Shaping a minibinder against a bacterial response regulatory domain-containing protein

The chemical problem at this site was how to cover a largely nonpolar surface that had polar groups along its edges. On this bacterial response regulatory domain-containing protein, leucine, isoleucine and proline side chains lay close to glutamates, a glutamine and a tyrosine. Burying nonpolar surface generally favors association, but only if the shapes match and any polar group stripped of water finds another partner.

Target sequence: METSPKSILIIDDEEAIVLLLTTIFGLYGYTSHSCTQPLHAFRMAEELKPDLIILDIAMPEKDGYEICVELKASPSTRNIPIIMLTALALNQDRRKGLEAGADGFVFKPFDPQVVMAEIGRLLS

Starting binder sequence: QKFKKFFSSEEFEKEVEKRIKKYQKLQRKSPNPKRKKKLKKLIRALRKFKKKFRKGNDKQKKTFKKSFEILLEILEKFLEQ

Predicted starting complex, target first:
Amino acid sequence: METSPKSILIIDDEEAIVLLLTTIFGLYGYTSHSCTQPLHAFRMAEELKPDLIILDIAMPEKDGYEICVELKASPSTRNIPIIMLTALALNQDRRKGLEAGADGFVFKPFDPQVVMAEIGRLLS
Amino acid sequence: QKFKKFFSSEEFEKEVEKRIKKYQKLQRKSPNPKRKKKLKKLIRALRKFKKKFRKGNDKQKKTFKKSFEILLEILEKFLEQ
Repeated sequence: METSPKSILIIDDEEAIVLLLTTIFGLYGYTSHSCTQPLHAFRMAEELKPDLIILDIAMPEKDGYEICVELKASPSTRNIPIIMLTALALNQDRRKGLEAGADGFVFKPFDPQVVMAEIGRLLS
Repeated sequence: QKFKKFFSSEEFEKEVEKRIKKYQKLQRKSPNPKRKKKLKKLIRALRKFKKKFRKGNDKQKKTFKKSFEILLEILEKFLEQ
């Protein structure tokens, strides 16, 4: 019997965050892909069809709320769970994320157990 | 924070190698098969980090150096589970 690992697309312009998340996901048996250019995020999600998206909020050129709205509006990507990343636990960020269609939230700096619990919730 | 300000890229690679050797030694000494498997994954993660660092441009190398302490914290939490 063959099992395919779940895939995660990380959309974040900070290479340090991408490295940390890629490491966490690899330790727990996930495959990950990264997008450090927010303007390419929608196309990458369409092409990769990941099982889950990690999406940073504060990025230059196009913020994570705009990308989340775009992903949830398209039939090809609307069913992919989206976890937003935030540096602060601000009620404003959570409300805007929920309005954009986000399925979950994770705060920086990352605790691997918290990150994996949120992913497990959305992929189960 | 004692590794951040004055490490050349060569000194940094040596510190990563030193950490890999530490975990290889722990793996050989561990009687627990589950812990051995976790240590194998941790060693593999550090080797991948070292490869990415070695191939990176100056900006990427700087980013990797800054993130190394956080990476070690993540790996230690993984091992303790």

All structures and effects described here came from computational prediction, not measurement, and real binding may differ.

The 81-residue binder faced the target with its second and third helices. In each round, mutations were made in the reference, meaning the best binder so far, and the variant was compared with it.

1. The predicted grip of the p.Ile74Ala variant on the target neither tightened nor loosened. Ile74, in the binder's third helix, had rested against target Leu20, Ile24 and Pro112. Alanine kept the latter two and gave up Leu20. New contacts elsewhere, including binder Ile70 against target Pro112, may have made up for the smaller side chain. The starting design remained the reference.

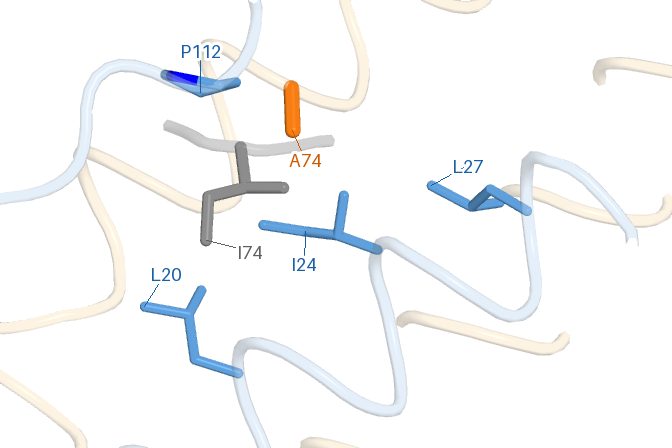
Binder p.Ile74Ala near target Leu20, Ile24, Leu27 and Pro112, with the old side chain gray, the new one orange and target residues blue. In every panel, a dashed line is a polar contact in that particular model; the text goes by what most predictions agree on, which may be fewer bonds.

2. Carrying p.Leu75Tyr, the modelled complex appeared less stable than the reference. Leu75, also in the third helix, had lain against target Leu27, and tyrosine reached Thr23 as well. The binder shifted, losing the hydrogen bond from its Gln81 to target Tyr28 and gaining a salt bridge from its Lys52 to target Glu15. The bulky ring may have forced a less favorable seating, and it was not kept.

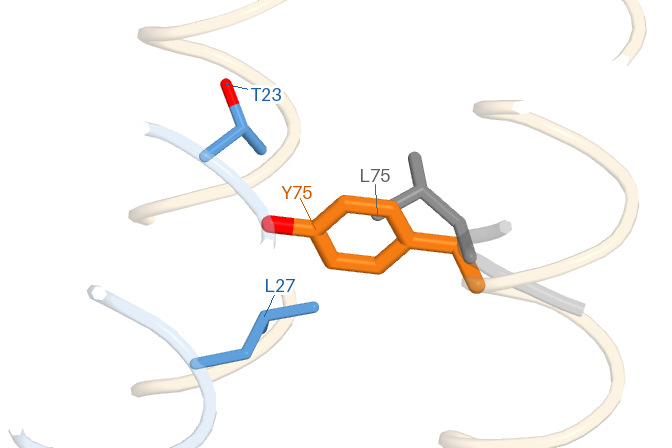
Binder p.Leu75Tyr beside target Thr23 and Leu27.

3. Variant p.Phe49Lys showed a large loss in predicted affinity. Phe49, in the second helix, had covered target Leu19, whereas with lysine the binder could not be placed reliably at all. A charged, flexible chain was probably a poor substitute for a nonpolar ring there, and it might also have disturbed the binder's own packing. Phe49 stayed.

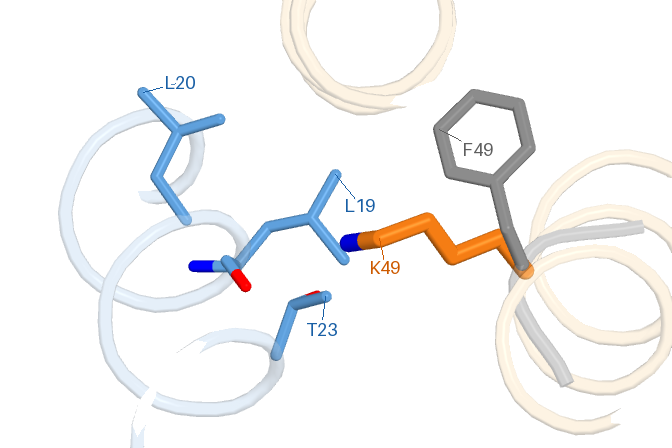
Binder p.Phe49Lys near target Leu19, Leu20 and Thr23, with the variant laid onto the earlier design's pose.

4. Variant p.Leu75Pro was predicted to preserve affinity. Proline left target Leu27 and only grazed Gln113, but the binder moved so that its Lys38, Ala45 and Lys48 met target Leu27, Thr23 and Leu19, respectively. These second-helix contacts may have compensated, although proline usually strains a helix. The contacts lost elsewhere were the same as in round 2, so those losses alone could not explain the tyrosine result. The reference was unchanged.

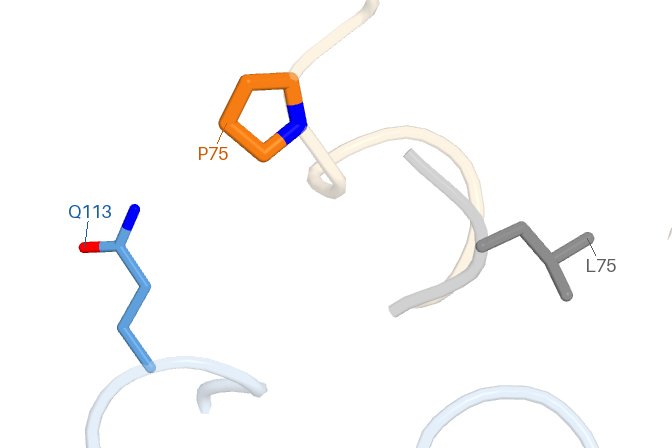
Binder p.Leu75Pro near target Gln113, with the old binder laid onto the new pose.

5. The predicted grip of the p.Ile74Phe variant tightened. The ring gave up target Leu20, retained Ile24 and Pro112, and extended to Leu27, Tyr28, Gln113 and Met116. Farther along the helix, binder Ser67 settled against target Ala16. Since alanine had been tolerated here, isoleucine had perhaps made little use of a broad, mostly nonpolar hollow that an aromatic ring could fill. This variant became the reference.

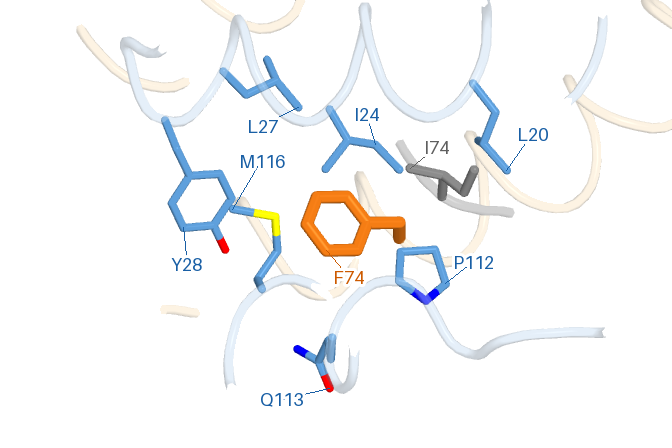
Binder p.Ile74Phe among target Leu20, Ile24, Leu27, Tyr28, Pro112, Gln113 and Met116.

6. With p.Lys52Val and p.Ile70Lys together, the modelled complex appeared far less stable than the reference. Binder Lys52, in the second helix, had leaned on target Leu19, while valine merely brushed Glu15. Binder Ile70, in the third, had fitted against target Leu20 and Pro112, while lysine only skimmed Phe110 and Pro112. Bringing a charge to that nonpolar patch was a plausible cause, but the mutations were not tested separately. Neither was kept.

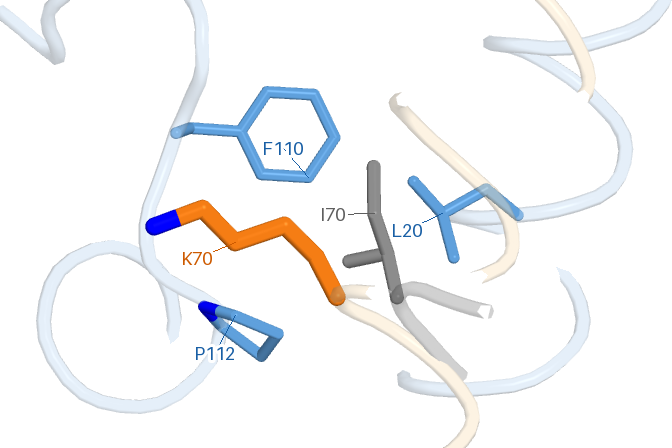
Binder p.Ile70Lys near target Leu20, Phe110 and Pro112.

7. Variant p.Thr63Leu brought a loss in computed affinity. At this position, early in the third helix, threonine and leucine alike made only glancing contact with target Ala16, so the contacts did not explain the result. A larger nonpolar group may have been ill suited to the site's acidic edge. Thr63 was retained.

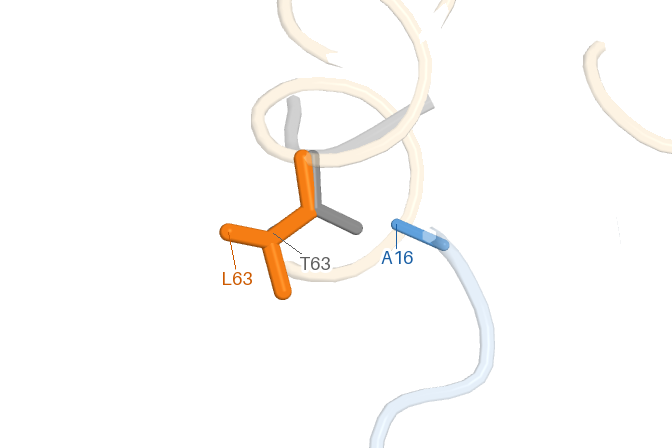
Binder p.Thr63Leu beside target Ala16.

8. The variant combining p.Leu42Met and p.Gln60Tyr was classed as affinity-preserving in the predictions. In the second helix, methionine lay at the fringe of target Leu27, as leucine had. In the third, tyrosine replaced the glutamine's hydrogen bond to target Glu15 with a faint contact. That bond was perhaps worth little, as is common where water competes, though the paired mutation could have masked an effect. The reference stood.

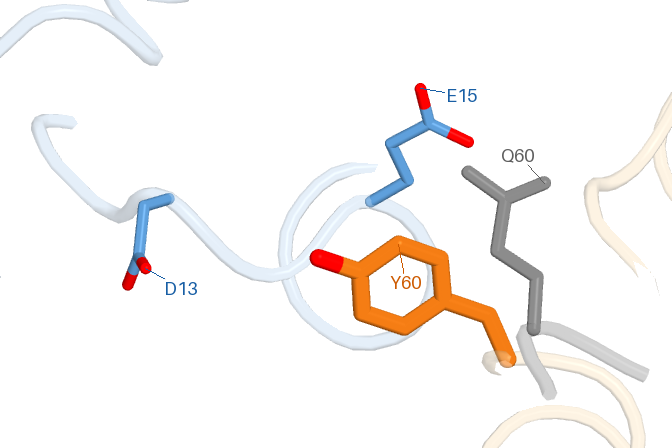
Binder p.Gln60Tyr near target Asp13 and Glu15, with the old binder laid onto the new pose.

9. The modelled grip of the p.Phe64Tyr variant loosened. Like phenylalanine, this third-helix tyrosine lay across target Glu15, Ala16 and Leu19, and its hydroxyl added a hydrogen bond to Glu15. The contacts alone therefore gave no reason for the decline. Possibly the new bond failed to repay the cost of removing water from the hydroxyl and carboxylate. Phe64 stayed.

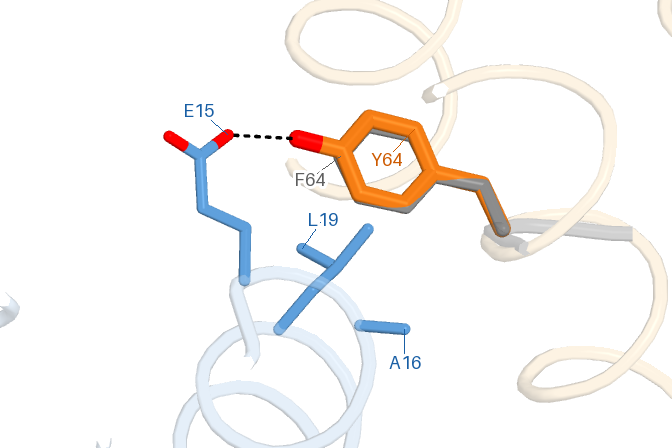
Binder p.Phe64Tyr against target Glu15, Ala16 and Leu19.

10. Carrying p.Lys52Leu, the predicted complex appeared more stable than the reference. Lysine had rested on target Leu19, whereas leucine only brushed Leu19 and Glu15. Binder Lys38 gained contact with target Leu27, but binder Phe64 and Phe74 lost target Leu19 and Gln113, respectively. These exchanges offered no clear explanation; leucine may instead have steadied the binder's own helices. The mutation was carried forward alongside Phe74.

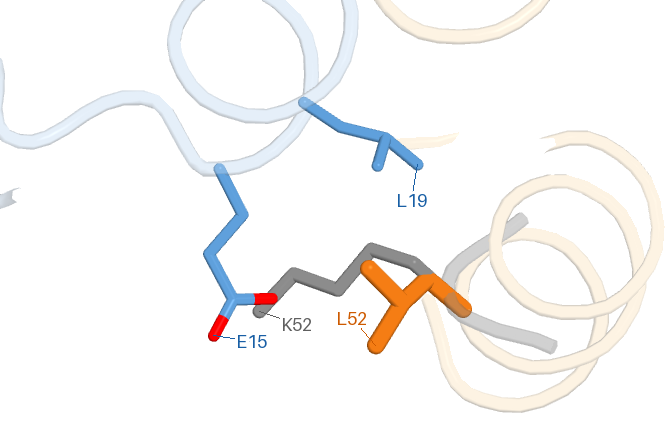
Binder p.Lys52Leu near target Glu15 and Leu19, with the old binder laid onto the new pose.

11. Variant p.Ser67Leu gave a large loss in predicted affinity. Ser67, midway along the third helix, had nestled against target Ala16 and Leu20. Leucine met Ala16 and Ile17 instead, and binder Ile70 and Phe64 came away from target Leu20 and Glu15, respectively. The helices probably approached too closely here for a bulky side chain, even a nonpolar one. Serine was retained.

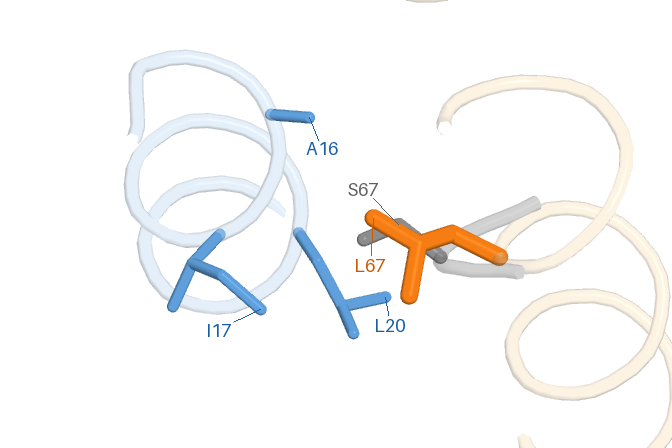
Binder p.Ser67Leu near target Ala16, Ile17 and Leu20.

12. Variant p.Leu71Met was predicted to lower affinity sharply. Methionine, one helical turn beyond Ser67, touched the same target residues as leucine, Leu20 and Thr23. Binder Ser67 lost target Leu20, and binder Leu52 took over from Phe64 against target Glu15. These modest changes did not account for so large an effect, though a flexible, unbranched chain may have fitted less snugly. Leu71 stayed.

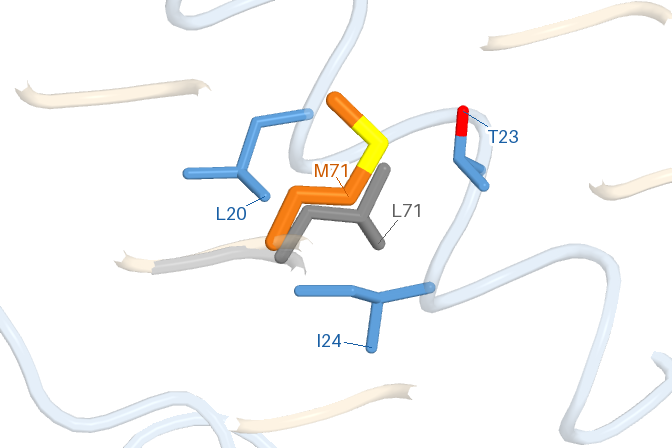
Binder p.Leu71Met beside target Leu20, Thr23 and Ile24.

13. With both p.Phe49Met and p.Phe74Tyr, the predicted grip loosened. Methionine still covered target Leu19. Tyrosine kept the ring's contacts with target Ile24, Tyr28 and Pro112 and formed a hydrogen bond to Tyr28, while binder Phe78 lost its hold on that residue. Either the missing ring at position 49 or the added hydroxyl at 74 could have been responsible. Both phenylalanines were retained.

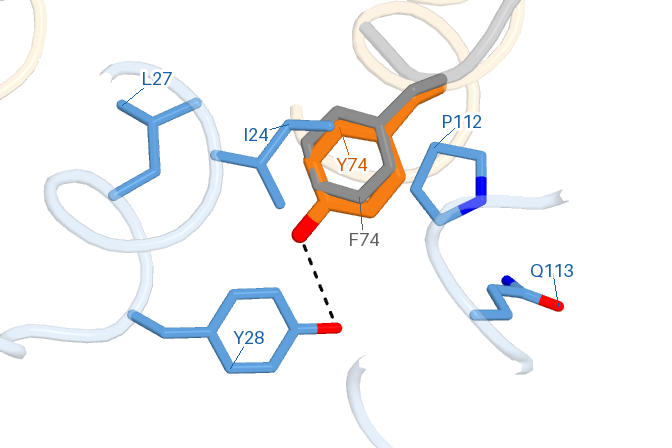
Binder p.Phe74Tyr among target Ile24, Leu27, Tyr28, Pro112 and Gln113.

14. Carrying p.Leu71Tyr, the modelled complex appeared far less stable than the reference. Leucine had sat against target Leu20 and Thr23, but tyrosine yielded no trustworthy binding arrangement. Together with round 12, this suggested a space that demanded a particular shape, matched by neither a long chain nor a large ring. The reference was unchanged.

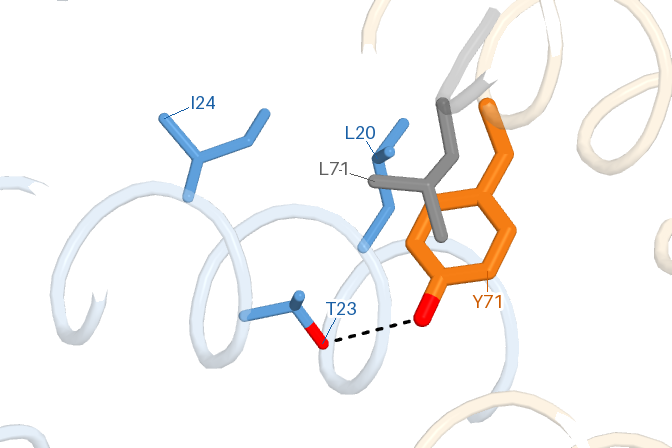
Binder p.Leu71Tyr near target Leu20, Thr23 and Ile24.

15. The variant bearing p.Lys38Asp and p.Thr63Ser showed a gain in predicted affinity. Aspartate, in the second helix, stayed against target Leu27 as lysine had. Nearby, binder Leu42 closed onto Leu27 and binder Lys41 formed a hydrogen bond to the backbone of target Gly26. Serine exchanged threonine's contact with target Ala16 for a hydrogen bond to Glu14, chemistry suited to an acidic edge. Neither mutation could be credited alone, and both entered the reference.

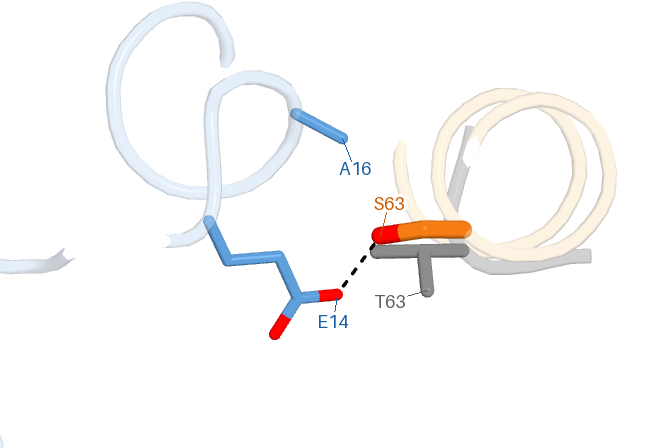
Binder p.Thr63Ser near target Glu14 and Ala16.

16. Variant p.Lys66Met was classed as affinity-preserving by the calculation. Lys66, in the third helix, had leaned on target loop residue Pro109, whereas methionine made no lasting contact with the target. The lysine contact had therefore probably contributed little. The mutation was not adopted.

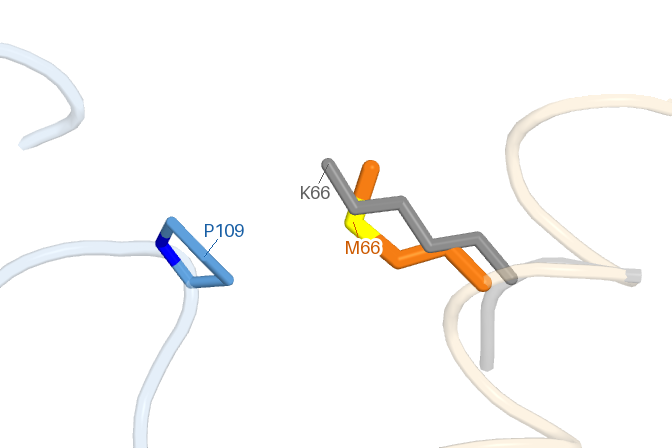
Binder p.Lys66Met near target Pro109.

The best design was that of round 15, carrying p.Lys38Asp, p.Lys52Leu, p.Thr63Ser and p.Ile74Phe. It was predicted to bind far better than the starting design, with a confidently modelled interface.

Final binder sequence: QKFKKFFSSEEFEKEVEKRIKKYQKLQRKSPNPKRKKDLKKLIRALRKFKKLFRKGNDKQKKSFKKSFEILLEFLEKFLEQ

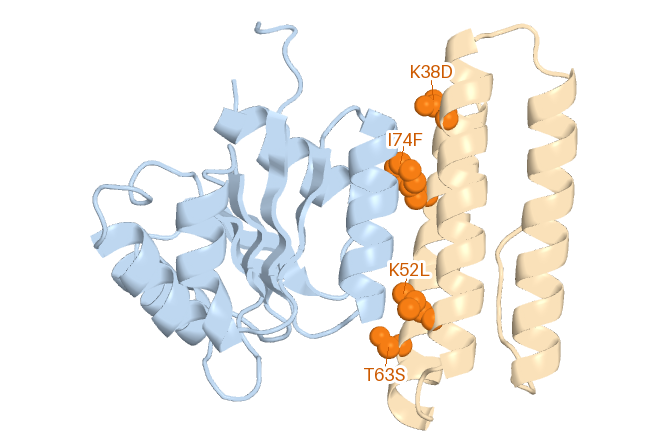
The whole final complex, with the target pale blue, the binder pale orange and side chains that differ from the start as orange spheres.

The predictions favored a closely fitted nonpolar face on the binder's third helix: phenylalanine at 74 against target Ile24, Tyr28 and Pro112, leucine at 71 against Leu20 and Thr23, and a small serine at 67, which in the final model hydrogen-bonded to the backbone of target Ala16. Binder Ile70 and Phe78 completed this face, although neither was tested alone. The second helix did best with Phe49 over target Leu19 and leucine at 52. At the edges, the favored design placed binder Phe64 against target Glu15 and Ala16, and combined Ser63 near target Glu14 with Asp38 near target Leu27.

The predictions disfavored lysine at binder position 49 and probably at 70, leucine at 63 or 67, methionine or tyrosine at 71, and tyrosine at 64 or 75. Overall, they favored side chains that matched the available space, and an added hydrogen bond was no guarantee of improvement.